# Redesigning a minibinder for glucosamine 6-phosphate N-acetyltransferase

The target was glucosamine 6-phosphate N-acetyltransferase from Glomeromycetes fungi, an enzyme of amino sugar metabolism. The site spanned helices, strands and loops, mixing charged side chains with aromatic and aliphatic ones.

Target sequence: MGDIEIIHVTTQEEKEKCLQVRKEVFVKEQSCPIEEEIDEHDSSLNCNHFLALKNTQPIGTLRIYPYDDNTPKIAKIGRLSVLKEYRGKGIGALLLNKAESFARSQLGYEKCILHAQKYKSSWYENRGYKVLSDEIFYEAGIEHVKMGKDF

Starting minibinder, 89 residues: MNMQRVYYLSAGVEDEEIRERARYLLRQYFQLIRYYNEDFDLEGAGFSEEEKREMEREHEEAIRHRKRMREETREQVREALRGYPEALQ

This is the structural model for those sequences.
């Protein structure tokens, strides 16, 4: 039954619900300081947020913004999070699908790039992403690969 | 040692080099707790049962690895601030 709704955030109220999910996951559950979770992208007009709702309850989110200043047609995805009790149900995939579709059709992005933890690369490949190089880089000591998907 | 409390207290460490080193390590620590819950969704993705089990094993190992690295980074923070025990309270 399709009682999960994914929306593109267009109001401050909806954005606060995205931040609520991120705070629950990263700050409350994982003990990250709020100052490390919220960053400058959250106040940028170029950043688009997506919200997963079960009925009216916020349960998941992600955001999309320009990969860098020199590639305005390339999006980057970040802050994907789903509340603990709703994990393992494909909500992350629904969020990604909606964000990619909207990015292509409404925001004019032509490609999405992300920095995947290496062990998750197969999941993204299954979703149409390709490893862009053999280079492995490290963020906080964890192996990552650069992956991309042409829209 | 409560790492959130250390994060806030370390801002007051007078020695700039020690403060910057400790806060760099603290940021690494908090990056290590941020793990993605993309709903590592294997249902309907066309993976065989064997592939699903392997991906689940890799995920579990990655979580354990991050936990070990967090503990190592916690120790490095403690060492960096050994001259400032008030920041470790």
């Amino acid at each position: 039954m399709g009682d999960i709704e994914i929306i593109h955030v267009t109001t401050q109220e909806e954005k606060e619900k995205c931040l609520q999910v991120r705070k629950e996951v990263f700050v409350k559950e994982q003990s990250c300081p709020i100052e490390e979770e919220i960053d400058e992208h959250d106040s940028s007009l170029n950043c688009n947020h997506f919200l997963a709702l079960k009925n009216t309850q916020p349960i998941g989110t992600l955001r999309i913004y320009p990969y860098d200043d020199n590639t305005p047609k390339i999006a980057k995805i970040g802050r994907l999070s789903v509340l603990k009790e709703y994990r393992g149900k494909g909500i992350g995939a629904l969020l990604l699908n909606k964000a990619e579709s909207f990015a292509r059709s409404q925001l004019g992005y032509e490609k999405c790039i992300l920095h995947a933890q290496k062990y998750k690369s197969s999941w993204y490949e299954n979703r149409g992403y390709k490893v862009l190089s053999d280079e492995i880089f490290y963020e906080a000591g964890i192996e990552h690969v650069k992956m991309g998907k042409d829209f | 040692m409560n790492m959130q409390r250390v994060y806030y207290l370390s801002a007051g460490v007078e020695d700039e080099e020690i403060r910057e080193r400790a806060r760099y390590l603290l940021r690494q620590y908090f990056q290590l707790i941020r793990y993605y819950n993309e709903d590592f969704d294997l249902e309907g993705a066309g993976f065989s049962e064997e592939e699903k089990r392997e991906m689940e094993r890799e995920h579990e190992e990655a979580i354990r690895h991050r936990k070990r690295m967090r503990e190592e980074t916690r120790e490095q923070v403690r060492e960096a601030l050994r001259g400032y025990p008030e920041a470790l309270q």

Every structure and binding effect described here was computed rather than measured. At each step, a script made two changes to the best binder so far, the incumbent, so an outcome belongs to the pair.

## Step 1: Tyr35→Trp/Asn37→Tyr

Tyr35→Trp/Asn37→Tyr gave a poorer predicted binder than the starting design. The original residues, late in the binder's second helix, had rested against target Gln30 and Arg87, respectively. The variant could not be placed reliably, so crowding by the larger rings remained only a possibility.

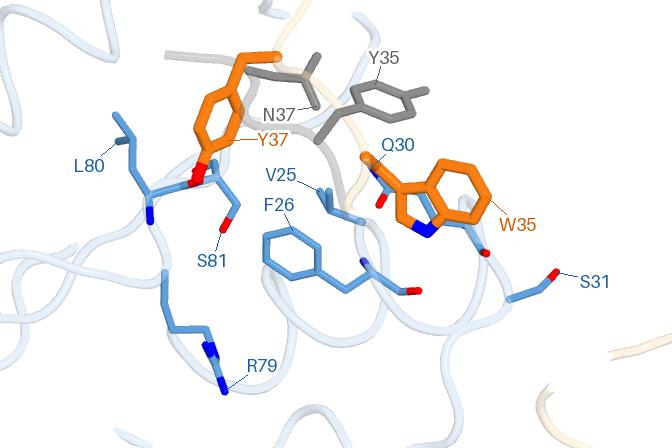
Tyr35→Trp/Asn37→Tyr overlaid on the earlier pose, with old side chains gray, new ones orange and target residues, including Phe26, Gln30 and Arg79, blue. Throughout, dashed lines are the polar contacts of just the one model drawn; only those that persist from model to model count as bonds in the text.

## Step 2: Arg34→Lys/Arg66→Ser

Computed binding hardly moved with Arg34→Lys/Arg66→Ser, and the incumbent stayed. Lysine, also long and positive, preserved the packing against target Phe26 and the salt bridge to target Glu37. In the third helix, serine gave up a hydrogen bond to target Gln117 and only grazed target Ile142.

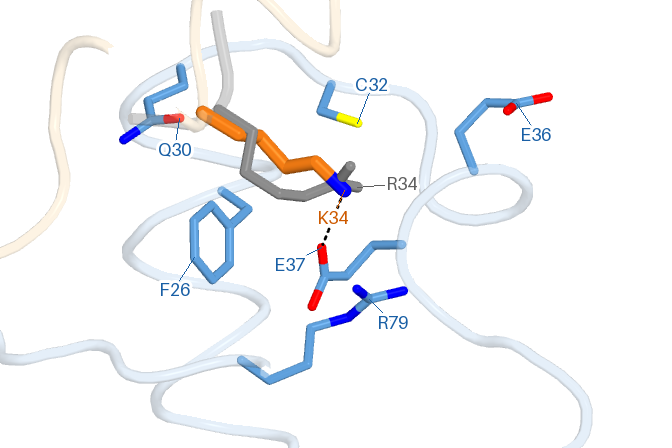
Arg34→Lys beside target Phe26, Glu37 and Arg79.

## Step 3: Asn37→Gln/Arg66→Ile

Asn37→Gln/Arg66→Ile produced a far better predicted binder, which became the incumbent. Asparagine had simply leaned on target Arg87. Glutamine, one carbon longer, hydrogen-bonded to it and reached target Val25 and Gln30. Isoleucine lost the bond to target Gln117 but still met target Ile142. Longer polar reach, a better hydrophobic match or both may have helped.

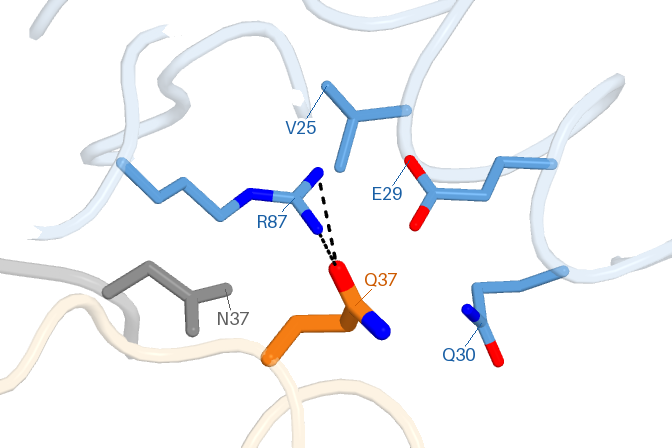
Asn37→Gln near target Val25, Gln30 and Arg87, with the old binder overlaid on the new pose.

## Step 4: Tyr35→Asn/Met69→Trp

Computed binding fell sharply with Tyr35→Asn/Met69→Trp. In the incumbent, binder Tyr35 lay against target Gln117, Glu139, Ile142 and His144, hydrogen-bonding to the first two. Small, polar asparagine left this patch almost uncovered, a plausible cause. Tryptophan retained methionine's contact with target Gly141 and added neighboring Ala140.

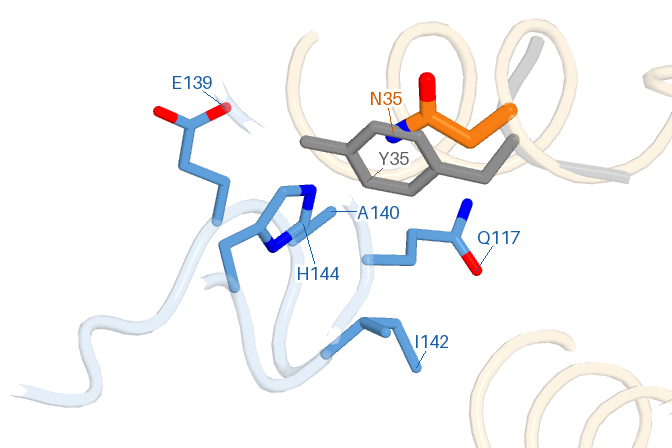
Tyr35→Asn facing target Gln117, Glu139, Ile142 and His144.

## Step 5: Tyr7→Arg/Glu58→Ala

Tyr7→Arg/Glu58→Ala was expected to reduce affinity greatly. In the binder's first helix, Tyr7 had packed against target Pro33 and hydrogen-bonded to target Glu36, whereas binder Glu58 only brushed target Tyr119. Aromatic rings pack well against proline, making the lost tyrosine the likelier cause, but no reliable pose emerged to check this.

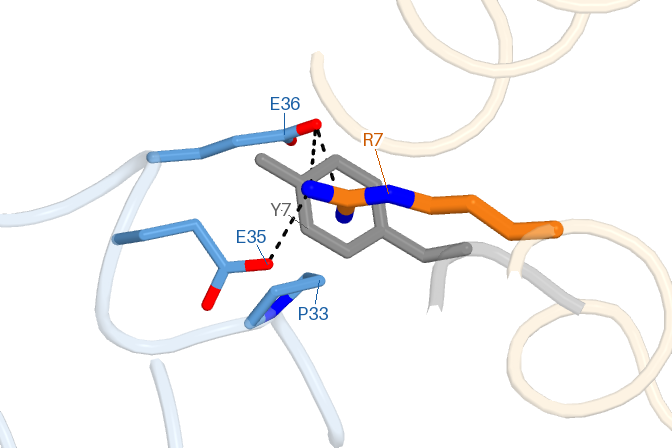
Tyr7→Arg with target Pro33, Glu35 and Glu36.

## Step 6: Ile33→Val/Glu58→Asp

With Ile33→Val/Glu58→Asp, computed binding went up, and both changes were carried forward. Each removed one carbon while keeping the same partners: target Gln30 and Cys32 for valine and, marginally, target Tyr119 for aspartate. These contacts did not explain the gain.

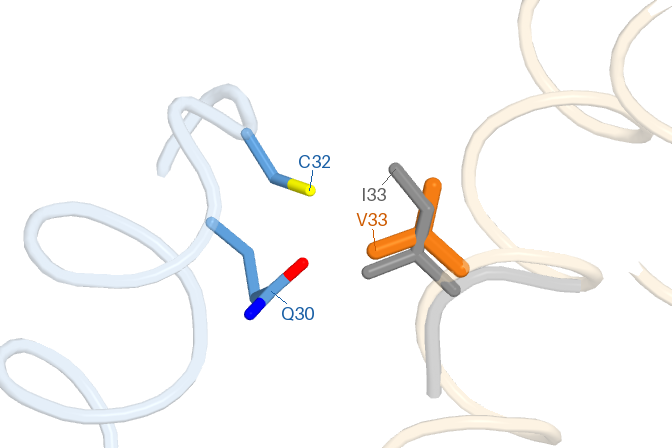
Ile33→Val next to target Gln30 and Cys32.

## Step 7: Met55→Phe/Ile63→Val

The third-helix pair Met55→Phe/Ile63→Val was expected to hurt. Phenylalanine kept methionine's contact with target Trp123 and traded target Ser122 for Tyr119 and Lys120, while valine lost a glancing touch on target Tyr119. Binder Tyr36, Gln37 and Glu38 lost hydrogen bonds, suggesting that fitting the ring may have disturbed other parts of the interface.

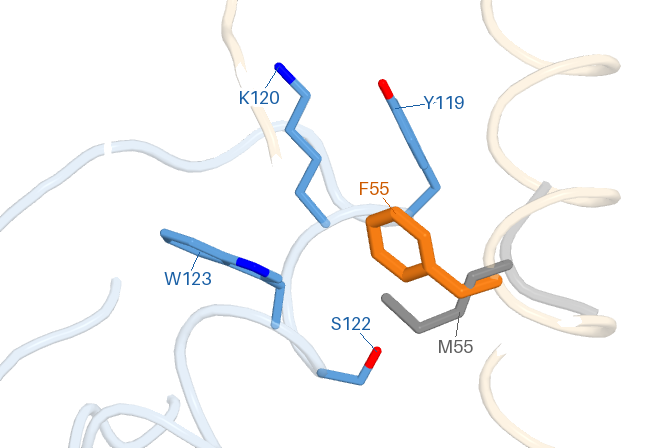
Met55→Phe among target Tyr119, Lys120, Ser122 and Trp123.

## Step 8: Tyr8→Val/Asp41→Lys

Tyr8→Val/Asp41→Lys made a much poorer predicted binder. Valine lost tyrosine's hold on target Pro33 and Glu35. In the binder's loop, Asp41 had hydrogen-bonded to the backbone of target Lys89 and Gly90. Lysine's side chain cannot accept such bonds, and it lay against target Leu80 instead. Either loss could have mattered.

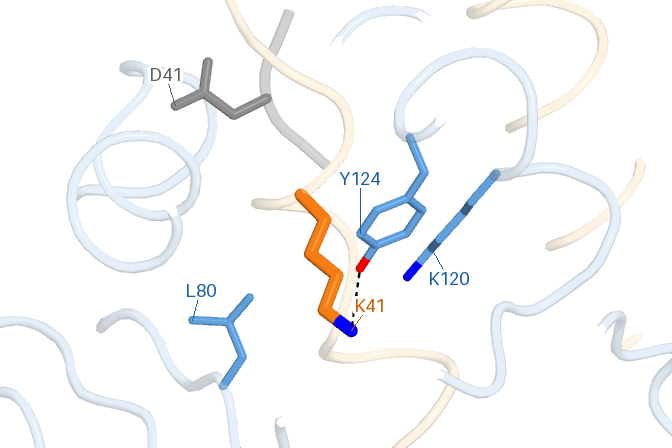
Asp41→Lys near target Leu80, Lys120 and Tyr124, with the old binder overlaid on the new pose.

## Step 9: Tyr35→Met/Ala45→Ser

Tyr35→Met/Ala45→Ser left predicted affinity about level and was not kept. Methionine covered the same patch as tyrosine without the hydrogen bond to target Glu139, hinting that packing mattered more than the hydroxyl. In the loop, serine maintained alanine's backbone bond to target Asn126.

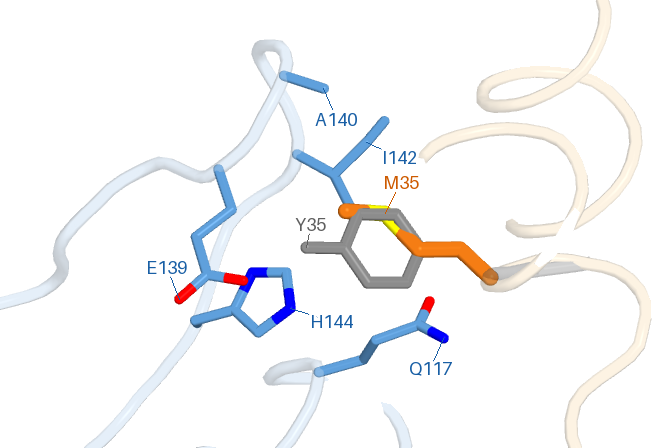
Tyr35→Met beside target Gln117, Glu139, Ile142 and His144.

## Step 10: Leu32→Phe/Ala45→Gly

The Leu32→Phe/Ala45→Gly variant was expected to be a weaker binder. Position 32 still met target Ala140 and Ile142, and position 45 still bonded to target Asn126. However, binder Gln28 and Gln31 lost touch with target Ala140. The bulkier ring may have displaced them, or glycine may have loosened the loop.

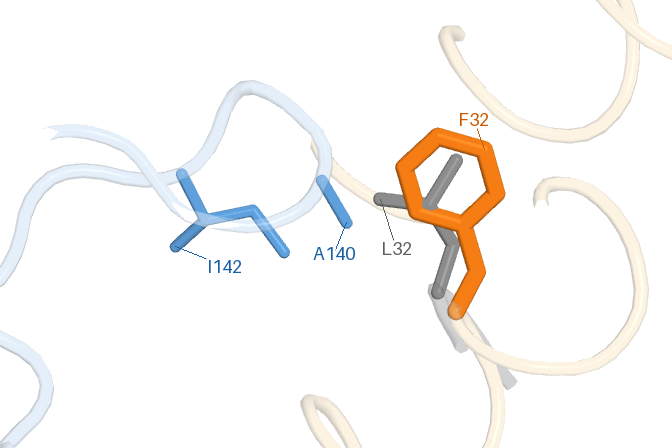
Leu32→Phe with target Ala140 and Ile142.

## Step 11: Tyr35→Asn/Met69→Val

Tyr35→Asn/Met69→Val sent computed binding steeply down. Asparagine again surrendered tyrosine's packing and hydrogen bonds, and valine scarcely reached target Gly141, where methionine had rested. Two large drops sharing Tyr35→Asn pointed toward that change, although both also replaced binder Met69.

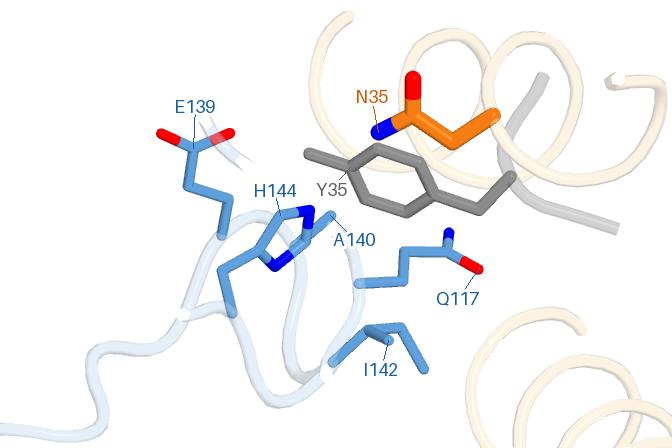
Tyr35→Asn near target Gln117, Ile142 and His144.

## Step 12: Gln37→Asp/Met69→Leu

Gln37→Asp/Met69→Leu was expected to reduce affinity. Glutamine had engaged target Gln30 and Arg87, but aspartate found no lasting partner, perhaps being too short or repelled by target Glu29. Leucine kept the contact with target Gly141 and added adjacent Ile142.

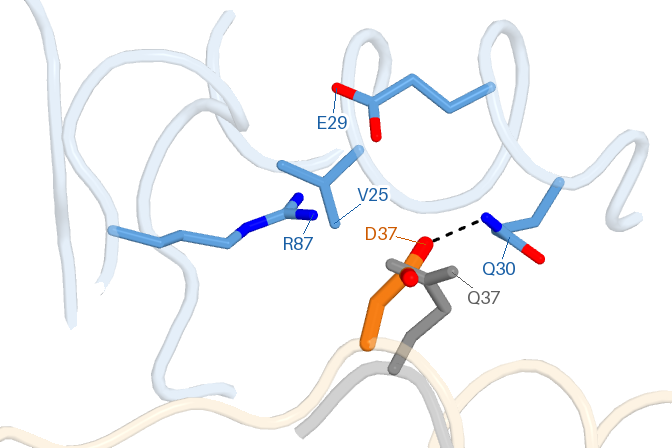
Gln37→Asp among target Val25, Glu29, Gln30 and Arg87.

## Step 13: Arg34→Glu/Glu38→His

Arg34→Glu/Glu38→His yielded a far poorer predicted binder, with no dependable pose. Binder Arg34 had formed a salt bridge with target Glu37, and binder Glu38 another with target Lys120. Reversing one charge and removing the other probably spoiled that pairing.

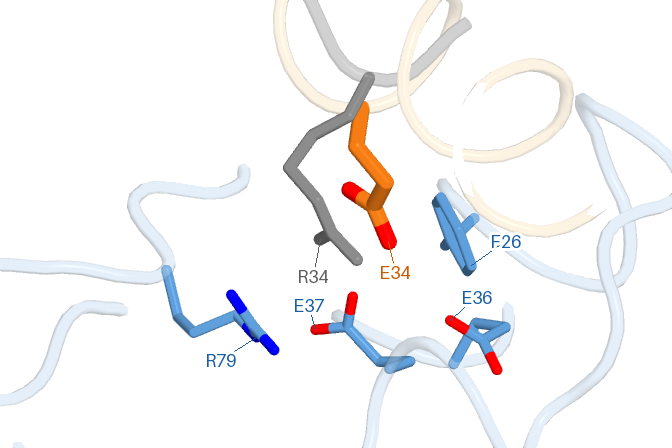
Arg34→Glu overlaid on the earlier pose, near target Phe26, Glu37 and Arg79.

## Step 14: Tyr36→Glu/Asp58→Glu

Tyr36→Glu/Asp58→Glu was expected neither to help nor to hurt, so the incumbent stood. Binder position 36 lost its packing and hydrogen bond with target Gln30, which suggested that they were dispensable. Position 58 still only skimmed target Tyr119.

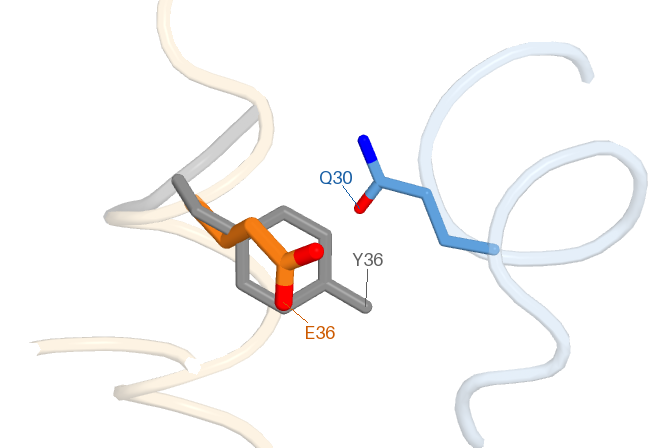
Tyr36→Glu beside target Gln30.

## Step 15: Gln31→Ile/Tyr35→Leu

Gln31→Ile/Tyr35→Leu was expected to enhance affinity, and this variant became the incumbent. Isoleucine kept glutamine's contact with target Ala140 and added target Glu139. Leucine let go of that glutamate but retained the packing against target Gln117, Ile142 and His144, plus the backbone bond to Gln117. Together, these nonpolar residues, a helical turn apart, may have fitted the patch more snugly.

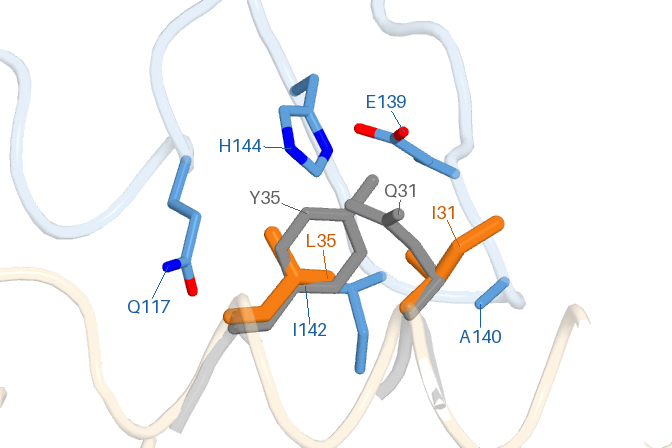
Gln31→Ile/Tyr35→Leu facing target Gln117, Glu139, Ala140, Ile142 and His144.

## Step 16: Ala11→Arg/Lys67→Arg

Computed binding went down with Ala11→Arg/Lys67→Arg. Neither original residue had a stable target contact, and of the replacements only Arg11 even brushed one, target Glu35. Nearby, binder Gln4 lost target Cys32 and binder Tyr7 lost target Glu35, so the long arginine may have unsettled the first helix.

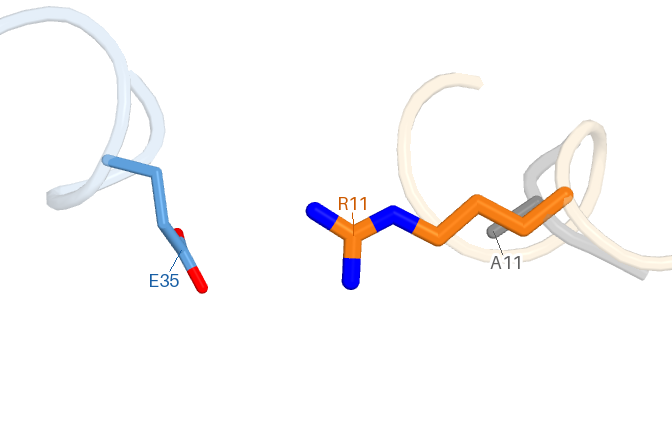
Ala11→Arg near target Glu35.

## Step 17: Gln4→Arg/Phe40→Leu

Gln4→Arg/Phe40→Leu was expected to give a weaker binder. Arginine still lay along target Ser31, Cys32 and Pro33 but lacked glutamine's hydrogen bond to the Cys32 backbone. Leucine lost phenylalanine's packing against target Tyr119 and Lys120, possibly for want of reach.

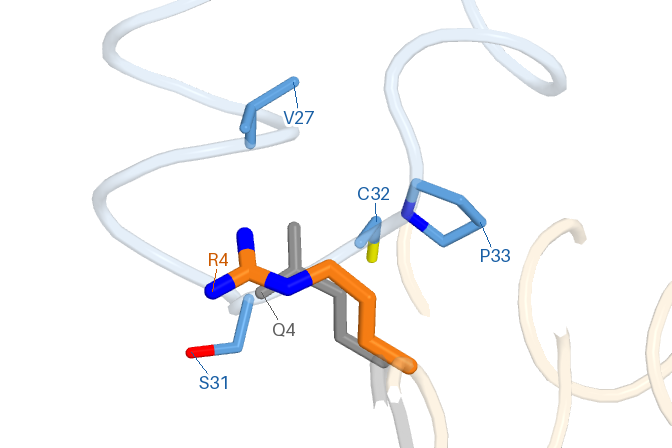
Gln4→Arg alongside target Ser31, Cys32 and Pro33.

## The final design

The best design came from step 15 and was a far better predicted binder than the start, with a confidently modelled interface. It carried Gln31→Ile/Ile33→Val/Tyr35→Leu/Asn37→Gln/Glu58→Asp/Arg66→Ile.

Final sequence: MNMQRVYYLSAGVEDEEIRERARYLLRQYFILVRLYQEDFDLEGAGFSEEEKREMERDHEEAIRHIKRMREETREQVREALRGYPEALQ

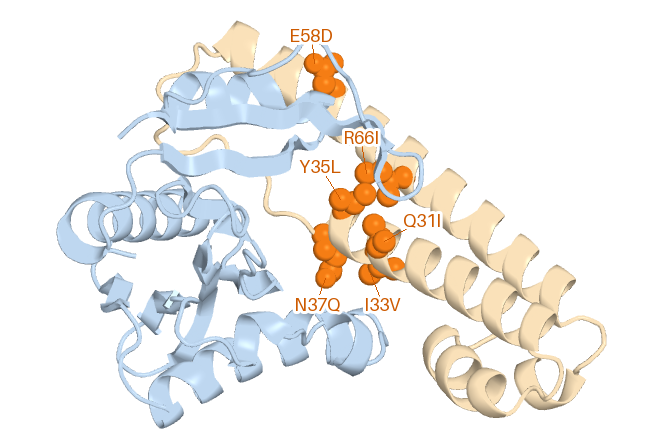
The final complex, with the target pale blue, the binder pale orange and side chains differing from the start as orange spheres.

## What this target wants from a binder

The predictions favored nonpolar side chains facing the target's Glu139 to His144 stretch: isoleucine at binder positions 31 and 66, and leucine at 35, where tyrosine and methionine were also tolerated. Near target Gln30, they favored the long, neutral glutamine at binder position 37, and valine at 33 was part of another gain. All these preferences were inferred from paired changes.

The models also favored keeping complementary charges, with arginine or lysine at binder position 34 for target Glu37 and glutamate at 38 for target Lys120. Binder Gln4 and Asp41 supplied hydrogen bonds to the target's backbone, while binder Tyr7, Tyr8 and Phe40 provided aromatic packing.

Predicted binding suffered in variants that replaced those anchors with different chemistry, put asparagine at 35 or aspartate at 37, or introduced arginine at 11. Extra bulk also looked worth avoiding: phenylalanine at 32 or 55, and tryptophan at 35 with tyrosine at 37, all appeared in poorer predicted binders.